# Mutating a nanobody against a Chloroflexota NUDIX protein

How can a binder grip a surface where charged side chains, small nonpolar patches and exposed backbone lie side by side? Every polar group it buries gives up water and needs a new partner. A site made of helices, strands and loops on a NUDIX domain-containing protein from Chloroflexota poses this problem for a nanobody. Nothing here is measured in a lab: both the structures and the effects of mutations are computed.

Target sequence: MIGRIRALALAYIRLHDEVLVMQVPDMPADAGLCCRLIGGGIEFGEPSETALCRELAEELGVTVTQAHYLGTVENIFTHQGRPGHELCQIYTVEIEQIAALRARGDAFEVTEENLTNYTALWRPWDDFTSGRATLYPDNVLRLLPGV

Starting nanobody: QVQLQESGGGLVQAGGSLRLSCAASGNIDNIIKTGWYRQAPGKERELVASIAPEDYTKYADSVKGRFTISRDNAKNTVYLQMNSLKPEDTAVYYCAAVVIVFVGTGSRFSRNVVYWGQGTQVTVSS

Predicted complex (target, then binder):
């Protein structure tokens, strides 16, 4: 099998001093809380901003009203014994249904197209700046505006 | 609670067309996406097409250009127009809706529940 580089569009979703992130599954027990920005793959021929809006509509059921490009990070990793290589285009977003999204709770399930679930978490931004939790992709924190 | 009522399956010759309908009723305000899945004998259930807010759509590669998913919000119904049908499209087709369910009395916590239709057989003869 030939390794492939994936292009992703990922959203920095903020409400007040909290951010909505995905919990990374199956991390080692001593790794602490590991999270990732929410989004997904850019499809062939699809502009990355379109991919971002589409992924948030599909996964969270929300409408992005504005998206602002923050930069790109490269993410090279091994997870569950499998190598990964991603180019992640990072956006901040404004979401029409942000209040309804917060009303989903501190943690909630998101169902993907293959009917598996991931856990979305509202976390204080300070969890990531203090190092109490880890935010992927690596080095993304440098791109994200603070509270 | 959401109920899904499927219709439109049947027997058709290769090259023909069918339109599946999935009418949703009950507490439909919390549906966040609706899709069609299919399961052929001996195979796992697979996504065929889905529709999300702002009418974003997704299709399996095997049906792109032949199938179209659409929605009529006034009737709370999602359609799958299947054109240029092939024998390999033969399967039971299921409508599914992903619904946000709030847990507990006065709870601010939620989870997704997937509601399924009963399934409708599509058979494409050569």
């Amino acid at each position: 099998m030939i390794g492939r580089i994936r292009a992703l569009a990922l959203a920095y979703i903020r409400l007040h001093d909290e951010v909505l992130v995905m919990q990374v599954p199956d991390m080692p027990a001593d790794a602490g809380l590991c999270c990732r920005l929410i989004g997904g793959g850019i499809e062939f021929g699809e502009p990355s901003e379109t991919a971002l809006c589409r992924e948030l509509a599909e996964e969270l059921g929300v409408t992005v009203t504005q998206a602002h490009y923050l930069g790109t990070v490269e993410n090279i990793f091994t997870h569950q014994g499998r190598p990964g290589h991603e180019l992640c285009q990072i956006y901040t977003v404004e979401i029409e249904q942000i209040a309804a999204l917060r009303a989903r709770g501190d943690a909630f399930e998101v169902t993907e197209e293959n009917l598996t679930n991931y856990t979305a978490l509202w976390r204080p931004w300070d969890d990531f700046t203090s190092g109490r939790a880890t935010l992927y992709p690596d080095n993304v924190l440098r791109l994200l505006p603070g509270v | 609670q959401v109920q899904l009522q499927e219709s439109g399956g049947g027997l058709v010759q290769a090259g023909g067309s069918l339109r599946l309908s999935c009418a949703a009723s009950g507490n439909i305000d919390n549906i966040i996406k609706t899709g069609w899945y299919r399961q052929a004998p001996g195979k796992e259930r697979e996504l065929v097409a889905s529709i999300a807010p702002e009418d974003y759509t997704k299709y399996a590669d095997s049906v792109k250009g032949r199938f179209t998913i659409s929605r009529d919000n006034a009737k709370n119904t999602v359609y799958l127009q299947m054109n240029s049908l092939k024998p390999e499209d033969t399967a039971v087709y299921y409508c599914a809706a992903v619904v946000i369910v709030f847990v507990g009395t006065g709870s601010r916590f939620s989870r997704n529940v997937v509601y399924w239709g009963q399934g409708t057989q599509v058979t494409v003869s050569s």

Numbering runs sequentially along each chain, not by an antibody scheme. All mutations are in the nanobody, and each mutant is compared with the parent sequence, the best design up to that point.

## Y56L and R111N

Binder Tyr56, in CDR2, lies against target Cys53, Arg54 and Ala57, while binder Arg111, in CDR3, touches target Glu109. Changing them to leucine and asparagine is expected to reduce affinity greatly. No reliable bound structure emerges, so contacts cannot show which mutation is responsible.

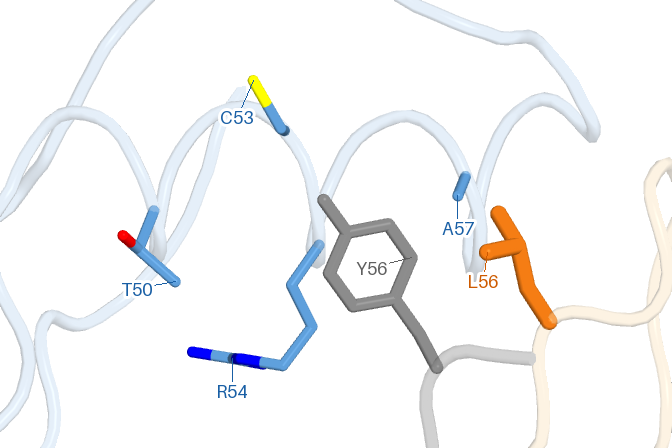
Y56L near target Cys53, Arg54 and Ala57, with the old side chain gray, the new one orange and target residues blue. Throughout, dashed lines are the polar contacts of just the one model drawn; the text follows the consensus of the predictions, so the two can differ.

## F102V and R108S

In CDR3, Phe102 rests on target Arg104, and binder Arg108 skims target Ala103 and Gly105. With valine and serine in their places, computed binding goes down. Val102 finds no lasting contact, and Ser108 stays peripheral. Losing the ring is a plausible cause, though neither mutation is tested alone.

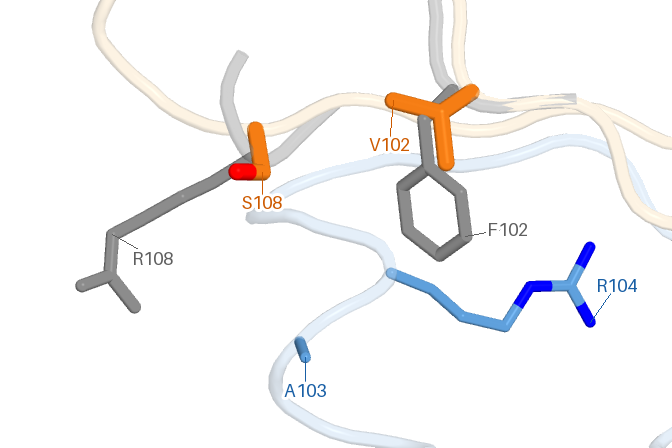
R108S and F102V with target Ala103 and Arg104.

## P53R and I100V

Pro53 of CDR2 touches target Ala57 and Gly61, and Ile100 of CDR3 meets target Arg104. Arginine at 53 with valine at 100 is computed to be favorable, and both enter the parent sequence. Binder Arg53 still reaches Gly61, and Val100 still meets Arg104. These contacts neither explain the gain nor assign it to one mutation.

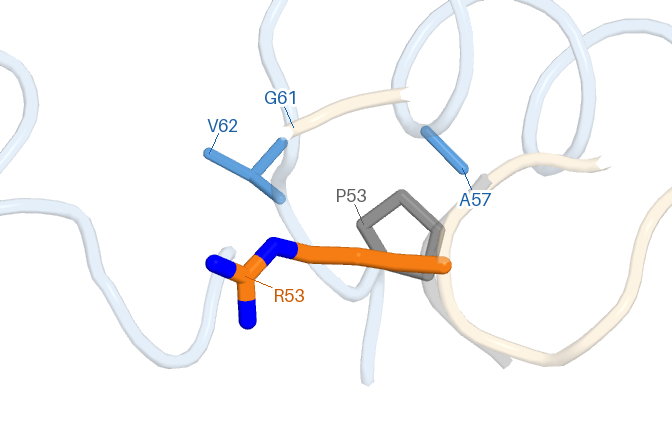
P53R beside target Ala57, Gly61 and Val62.

## N112S

Asn112 in CDR3 hydrogen-bonds to target Arg104 and Thr111. Shortening it to serine is expected to reduce affinity. Ser112 bonds to the backbone of target Glu109 instead, and binder Lys33 loses its bond to the Thr111 backbone. Serine probably lacks the reach of an amide, whose separate donor and acceptor can link neighboring partners.

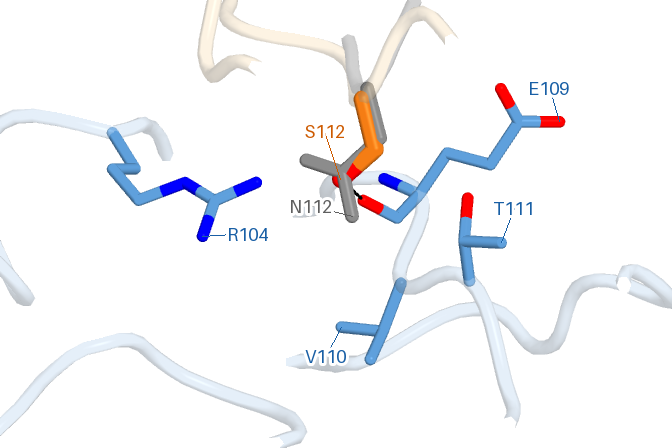
N112S with target Arg104, Glu109 and Thr111.

## R108N

Binder Arg108 only brushes target Arg104, Gly105 and Asp106. Asparagine leaves computed binding about level and is not kept. A hydrogen bond to Gly105 appears, but it joins backbone atoms, so the side chain here seems to contribute little.

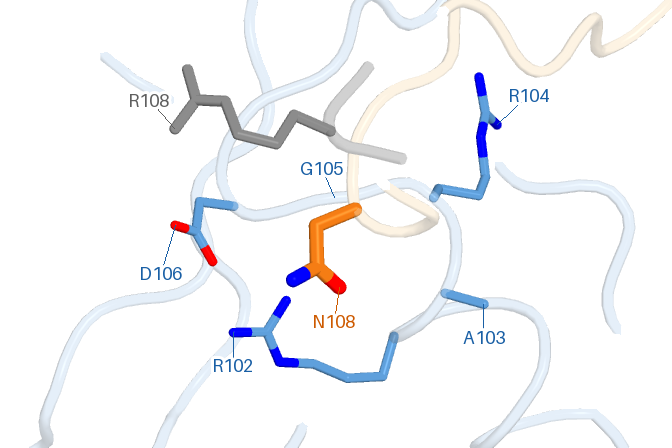
R108N beside target Arg104, Gly105 and Asp106.

## K58R

Lys58 in CDR2 touches target Glu113 and sits near the like charge of target Arg54. With arginine, computed binding goes up, and the mutation is carried forward.

Arg58 forms salt bridges with target Glu43, Glu55, Glu58 and Glu113, although Arg54 remains close. Since the charge is unchanged, the gain likely comes from geometry: a broad guanidinium group can reach more carboxylates at once than lysine's amine.

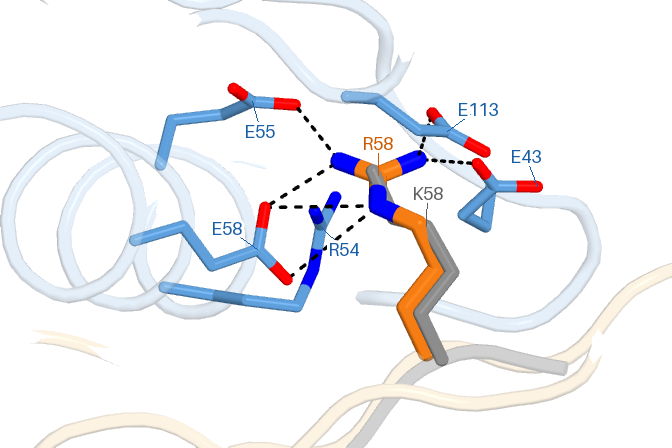
K58R among target Glu43, Arg54, Glu55, Glu58 and Glu113.

## V100R and N112Q

Binder Val100 leans on target Arg104, and binder Asn112 bonds to that arginine and to target Thr111. Substituting arginine and glutamine is computed to be strongly unfavorable. The complex is too uncertain to read. Repulsion from Arg104, an overlong amide or both could be at fault.

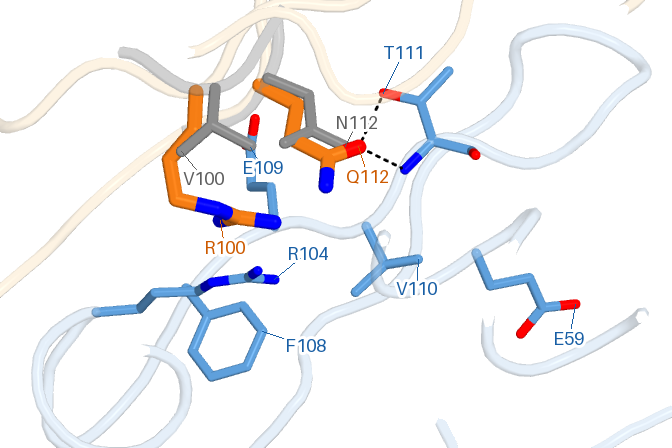
N112Q and V100R with target Arg104, Glu109 and Thr111.

## N112D

Aspartate keeps the shape of binder Asn112, the partner of target Arg104 and Thr111, while adding a negative charge. Computed binding falls steeply, and the nanobody can no longer be placed with confidence. A likely reason is that a carboxylate cannot donate hydrogen bonds as the amide does, and nearby target glutamates may also repel it.

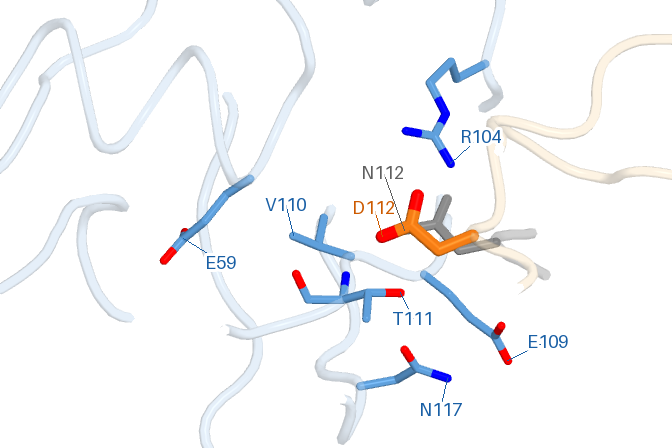
N112D laid onto the earlier design's pose, near target Glu59, Arg104, Glu109 and Thr111.

## F109W

Phe109 in CDR3 covers Ala107 and Phe108 on a target strand. Enlarging it to tryptophan has no clear effect on predicted affinity, and the parent sequence stands. Trp109 touches the same residues, suggesting that the extra bulk fits but adds little.

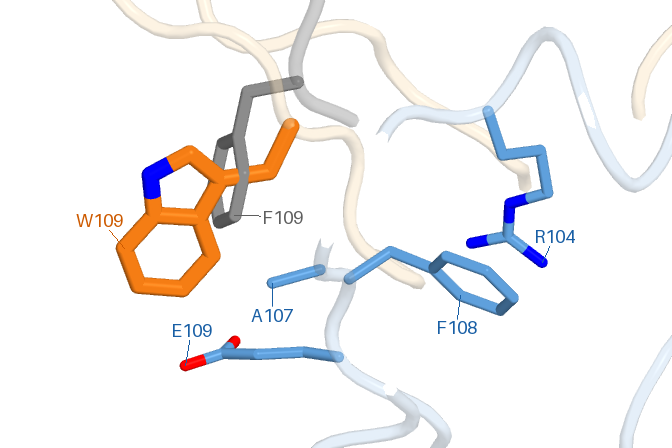
F109W against target Ala107, Phe108 and Glu109.

## Y56V

Valine replaces the ring of binder Tyr56, which spans Cys53, Arg54 and Ala57 on a target helix. This is expected to reduce affinity. Val56 misses Cys53, binder Ala52 loses target Ala57 and Glu58, and binder Arg111 loses target Glu109. A short, branched side chain apparently covers too little of the helix.

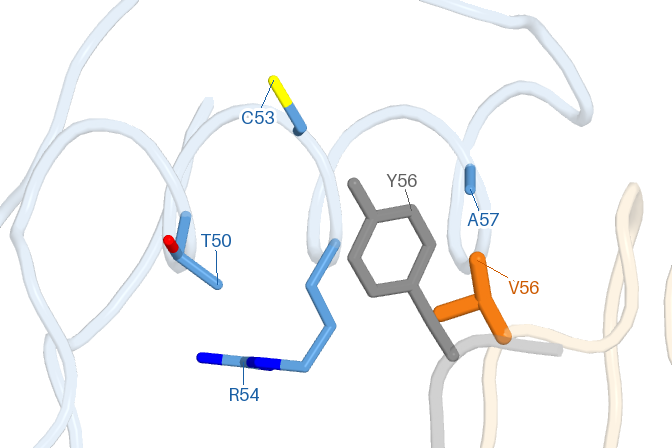
Y56V beside target Cys53, Arg54 and Ala57.

## Y56F

Phenylalanine removes only the hydroxyl from binder Tyr56 on that same helix. Computed binding holds steady, and tyrosine is retained. Phe56 preserves the contacts with target Cys53, Arg54 and Ala57, which points to the ring as the useful part.

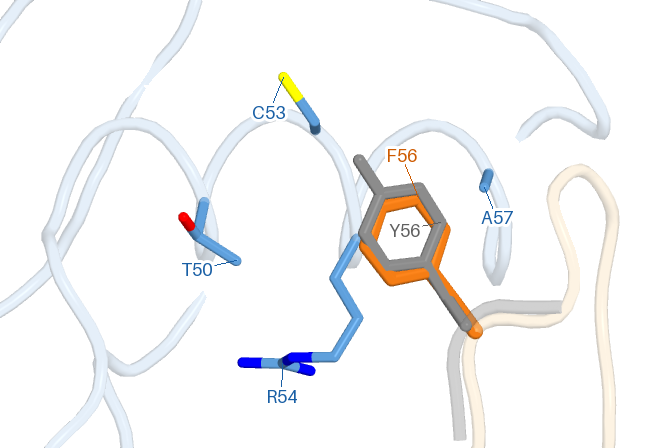
Y56F with target Cys53, Arg54 and Ala57.

## Y56N

Here a small polar amide replaces the helix-facing ring of binder Tyr56. The mutant is computed to be unfavorable. Asn56 merely grazes target Ala57 and the loop from Gly61 to Thr63, while binder Ile32 and Ala52 lose their packing. New backbone bonds in CDR3 apparently cannot make up for the missing ring.

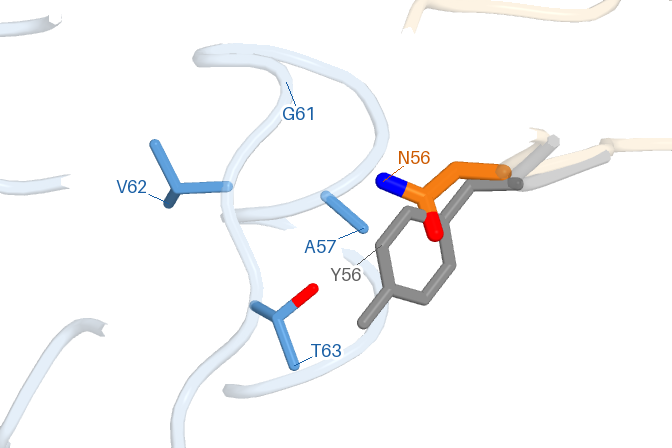
Y56N, with the old binder laid onto the new pose, near target Ala57, Gly61, Val62 and Thr63.

## S110G

Ser110 in CDR3 hydrogen-bonds to both the backbone and the side chain of target Arg104. Trimming it to glycine is expected to enhance affinity, and this mutant becomes the parent sequence.

Gly110 pairs its backbone with those of target Ala107 and Glu109. Elsewhere in the loop, binder Val103 and Gly104 gain backbone bonds to target Ala103, and binder Phe102 reaches target Ala100. Glycine's small size and conformational freedom probably let CDR3 settle more closely along the target.

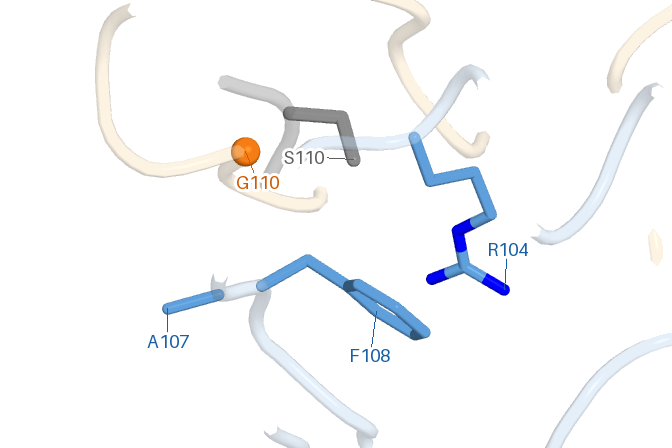
S110G near target Arg104, Ala107 and Phe108.

## S50A

The hydroxyl of Ser50 in CDR2 bonds to target Glu113. Alanine is computed to be roughly neutral and is not adopted. Ala50 hardly reaches the glutamate, so the lost bond may be worth little more than one to water.

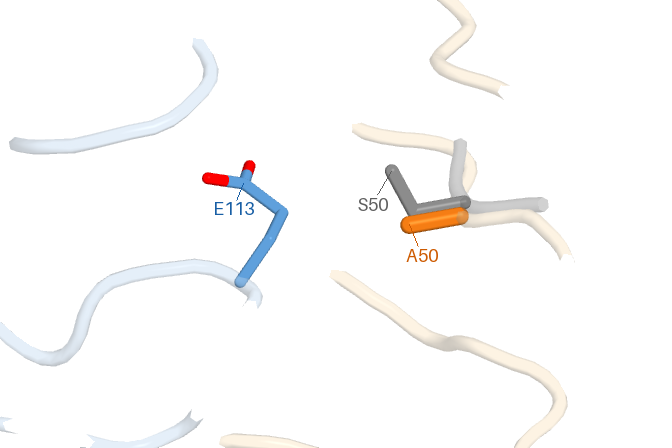
S50A beside target Glu113.

## R53L

Binder Arg53 now bonds to the backbone of target Gly61 and lies along Val62 and Thr63. With leucine, predicted affinity is about the same, so arginine stays. Leu53 touches only target Val62, suggesting that neither the charge nor that hydrogen bond is essential.

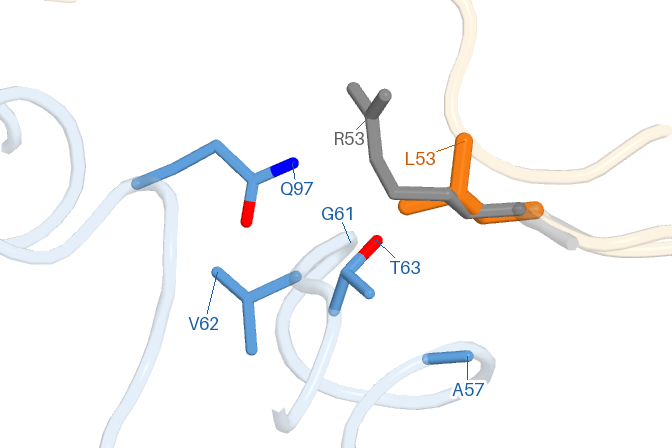
R53L with target Gly61, Val62 and Thr63.

## F109Y and R111K

Binder Phe109 covers target Ala107, Phe108 and Glu109, and binder Arg111 forms a salt bridge with that glutamate. Tyrosine and lysine together leave computed binding essentially unchanged, and neither is kept. Tyr109 preserves the ring's contacts, while Lys111 touches Glu109 without the bridge. The bridge may be dispensable, or offset by new bonds from binder Ser107 and Arg108 to target Asp106.

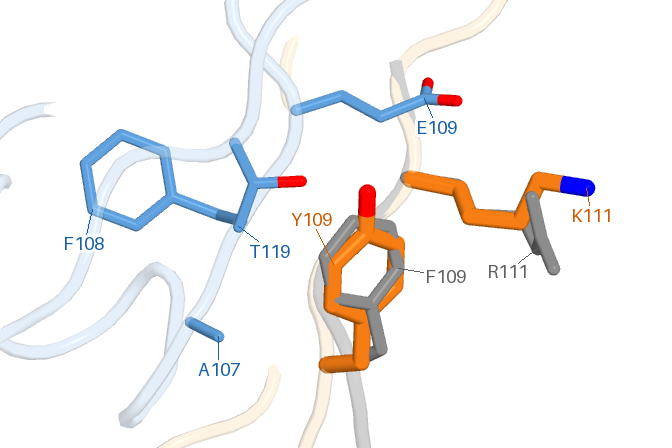
F109Y and R111K along target Ala107, Phe108 and Glu109.

## V101Y

Val101 in CDR3 makes only glancing contact with target Arg104. Tyrosine is predicted to make little difference, and valine remains. The larger side chain engages the target no better, probably because it points away from the interface.

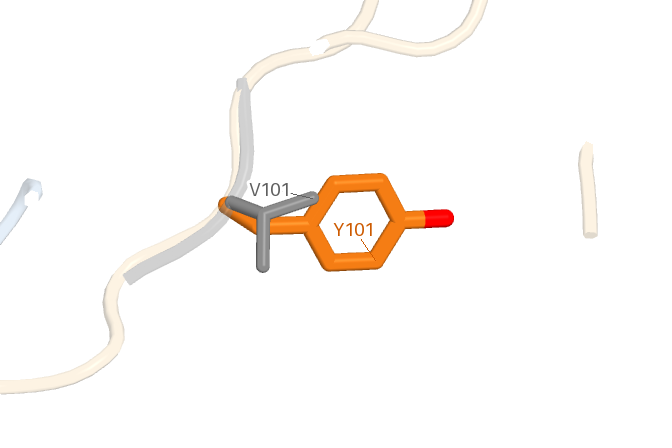
V101Y, with no target residue close enough to be drawn.

## F109V

Valine removes the ring that binder Phe109 lays across target Ala107, Phe108 and Glu109. Computed binding goes down sharply. Val109 scarcely reaches target Arg104 and Ala107, and the backbone of binder Asn112 loses a bond to target Glu109. Given that tryptophan and tyrosine are tolerated, a broad ring likely helps seat CDR3 on this strand.

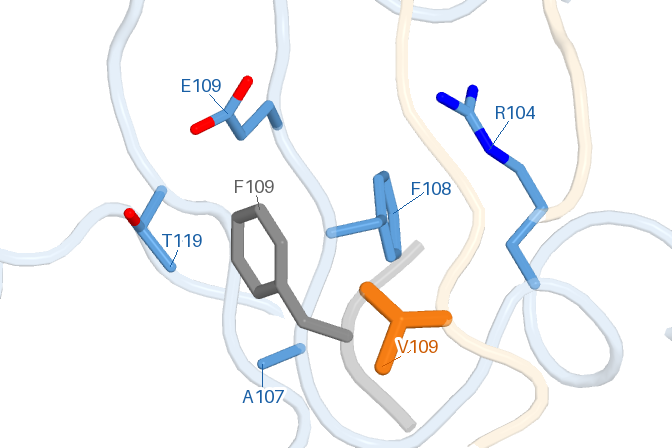
F109V near target Arg104, Ala107, Phe108 and Glu109.

## The final design: P53R, K58R, I100V and S110G

The best design carries these four mutations and is predicted to bind far better than the starting nanobody, with a confidently modelled interface.

Final nanobody: QVQLQESGGGLVQAGGSLRLSCAASGNIDNIIKTGWYRQAPGKERELVASIAREDYTRYADSVKGRFTISRDNAKNTVYLQMNSLKPEDTAVYYCAAVVVVFVGTGSRFGRNVVYWGQGTQVTVSS

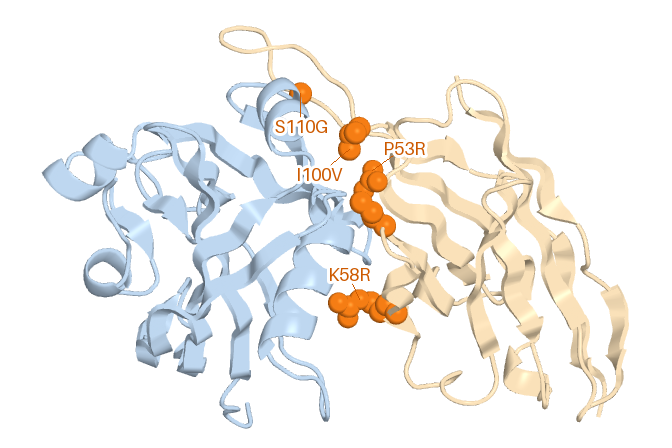
The whole final complex, with the target pale blue, the binder pale orange and side chains that differ from the start as orange spheres.

## What this target wants from a binder

The predictions favor aromatic rings at binder position 56, on the target helix, and position 109, on the target strand. Tyrosine or phenylalanine serves at 56, and tryptophan also fits at 109. They favor arginine at 58, facing the glutamate cluster, glycine at 110, where the backbones pair, and asparagine at 112, linking target Arg104 and Thr111. Binder Phe102 and the Arg53 and Val100 combination are worth keeping too, though their support comes from double mutants.

Binder positions 50, 53, 101 and 108 each tolerate the single substitution tried, and lysine at 111 is tolerated alongside Tyr109. The changes to avoid, by these predictions, are trading the ring at 56 or 109 for a small side chain and replacing the amide at 112 with a shorter or negatively charged group.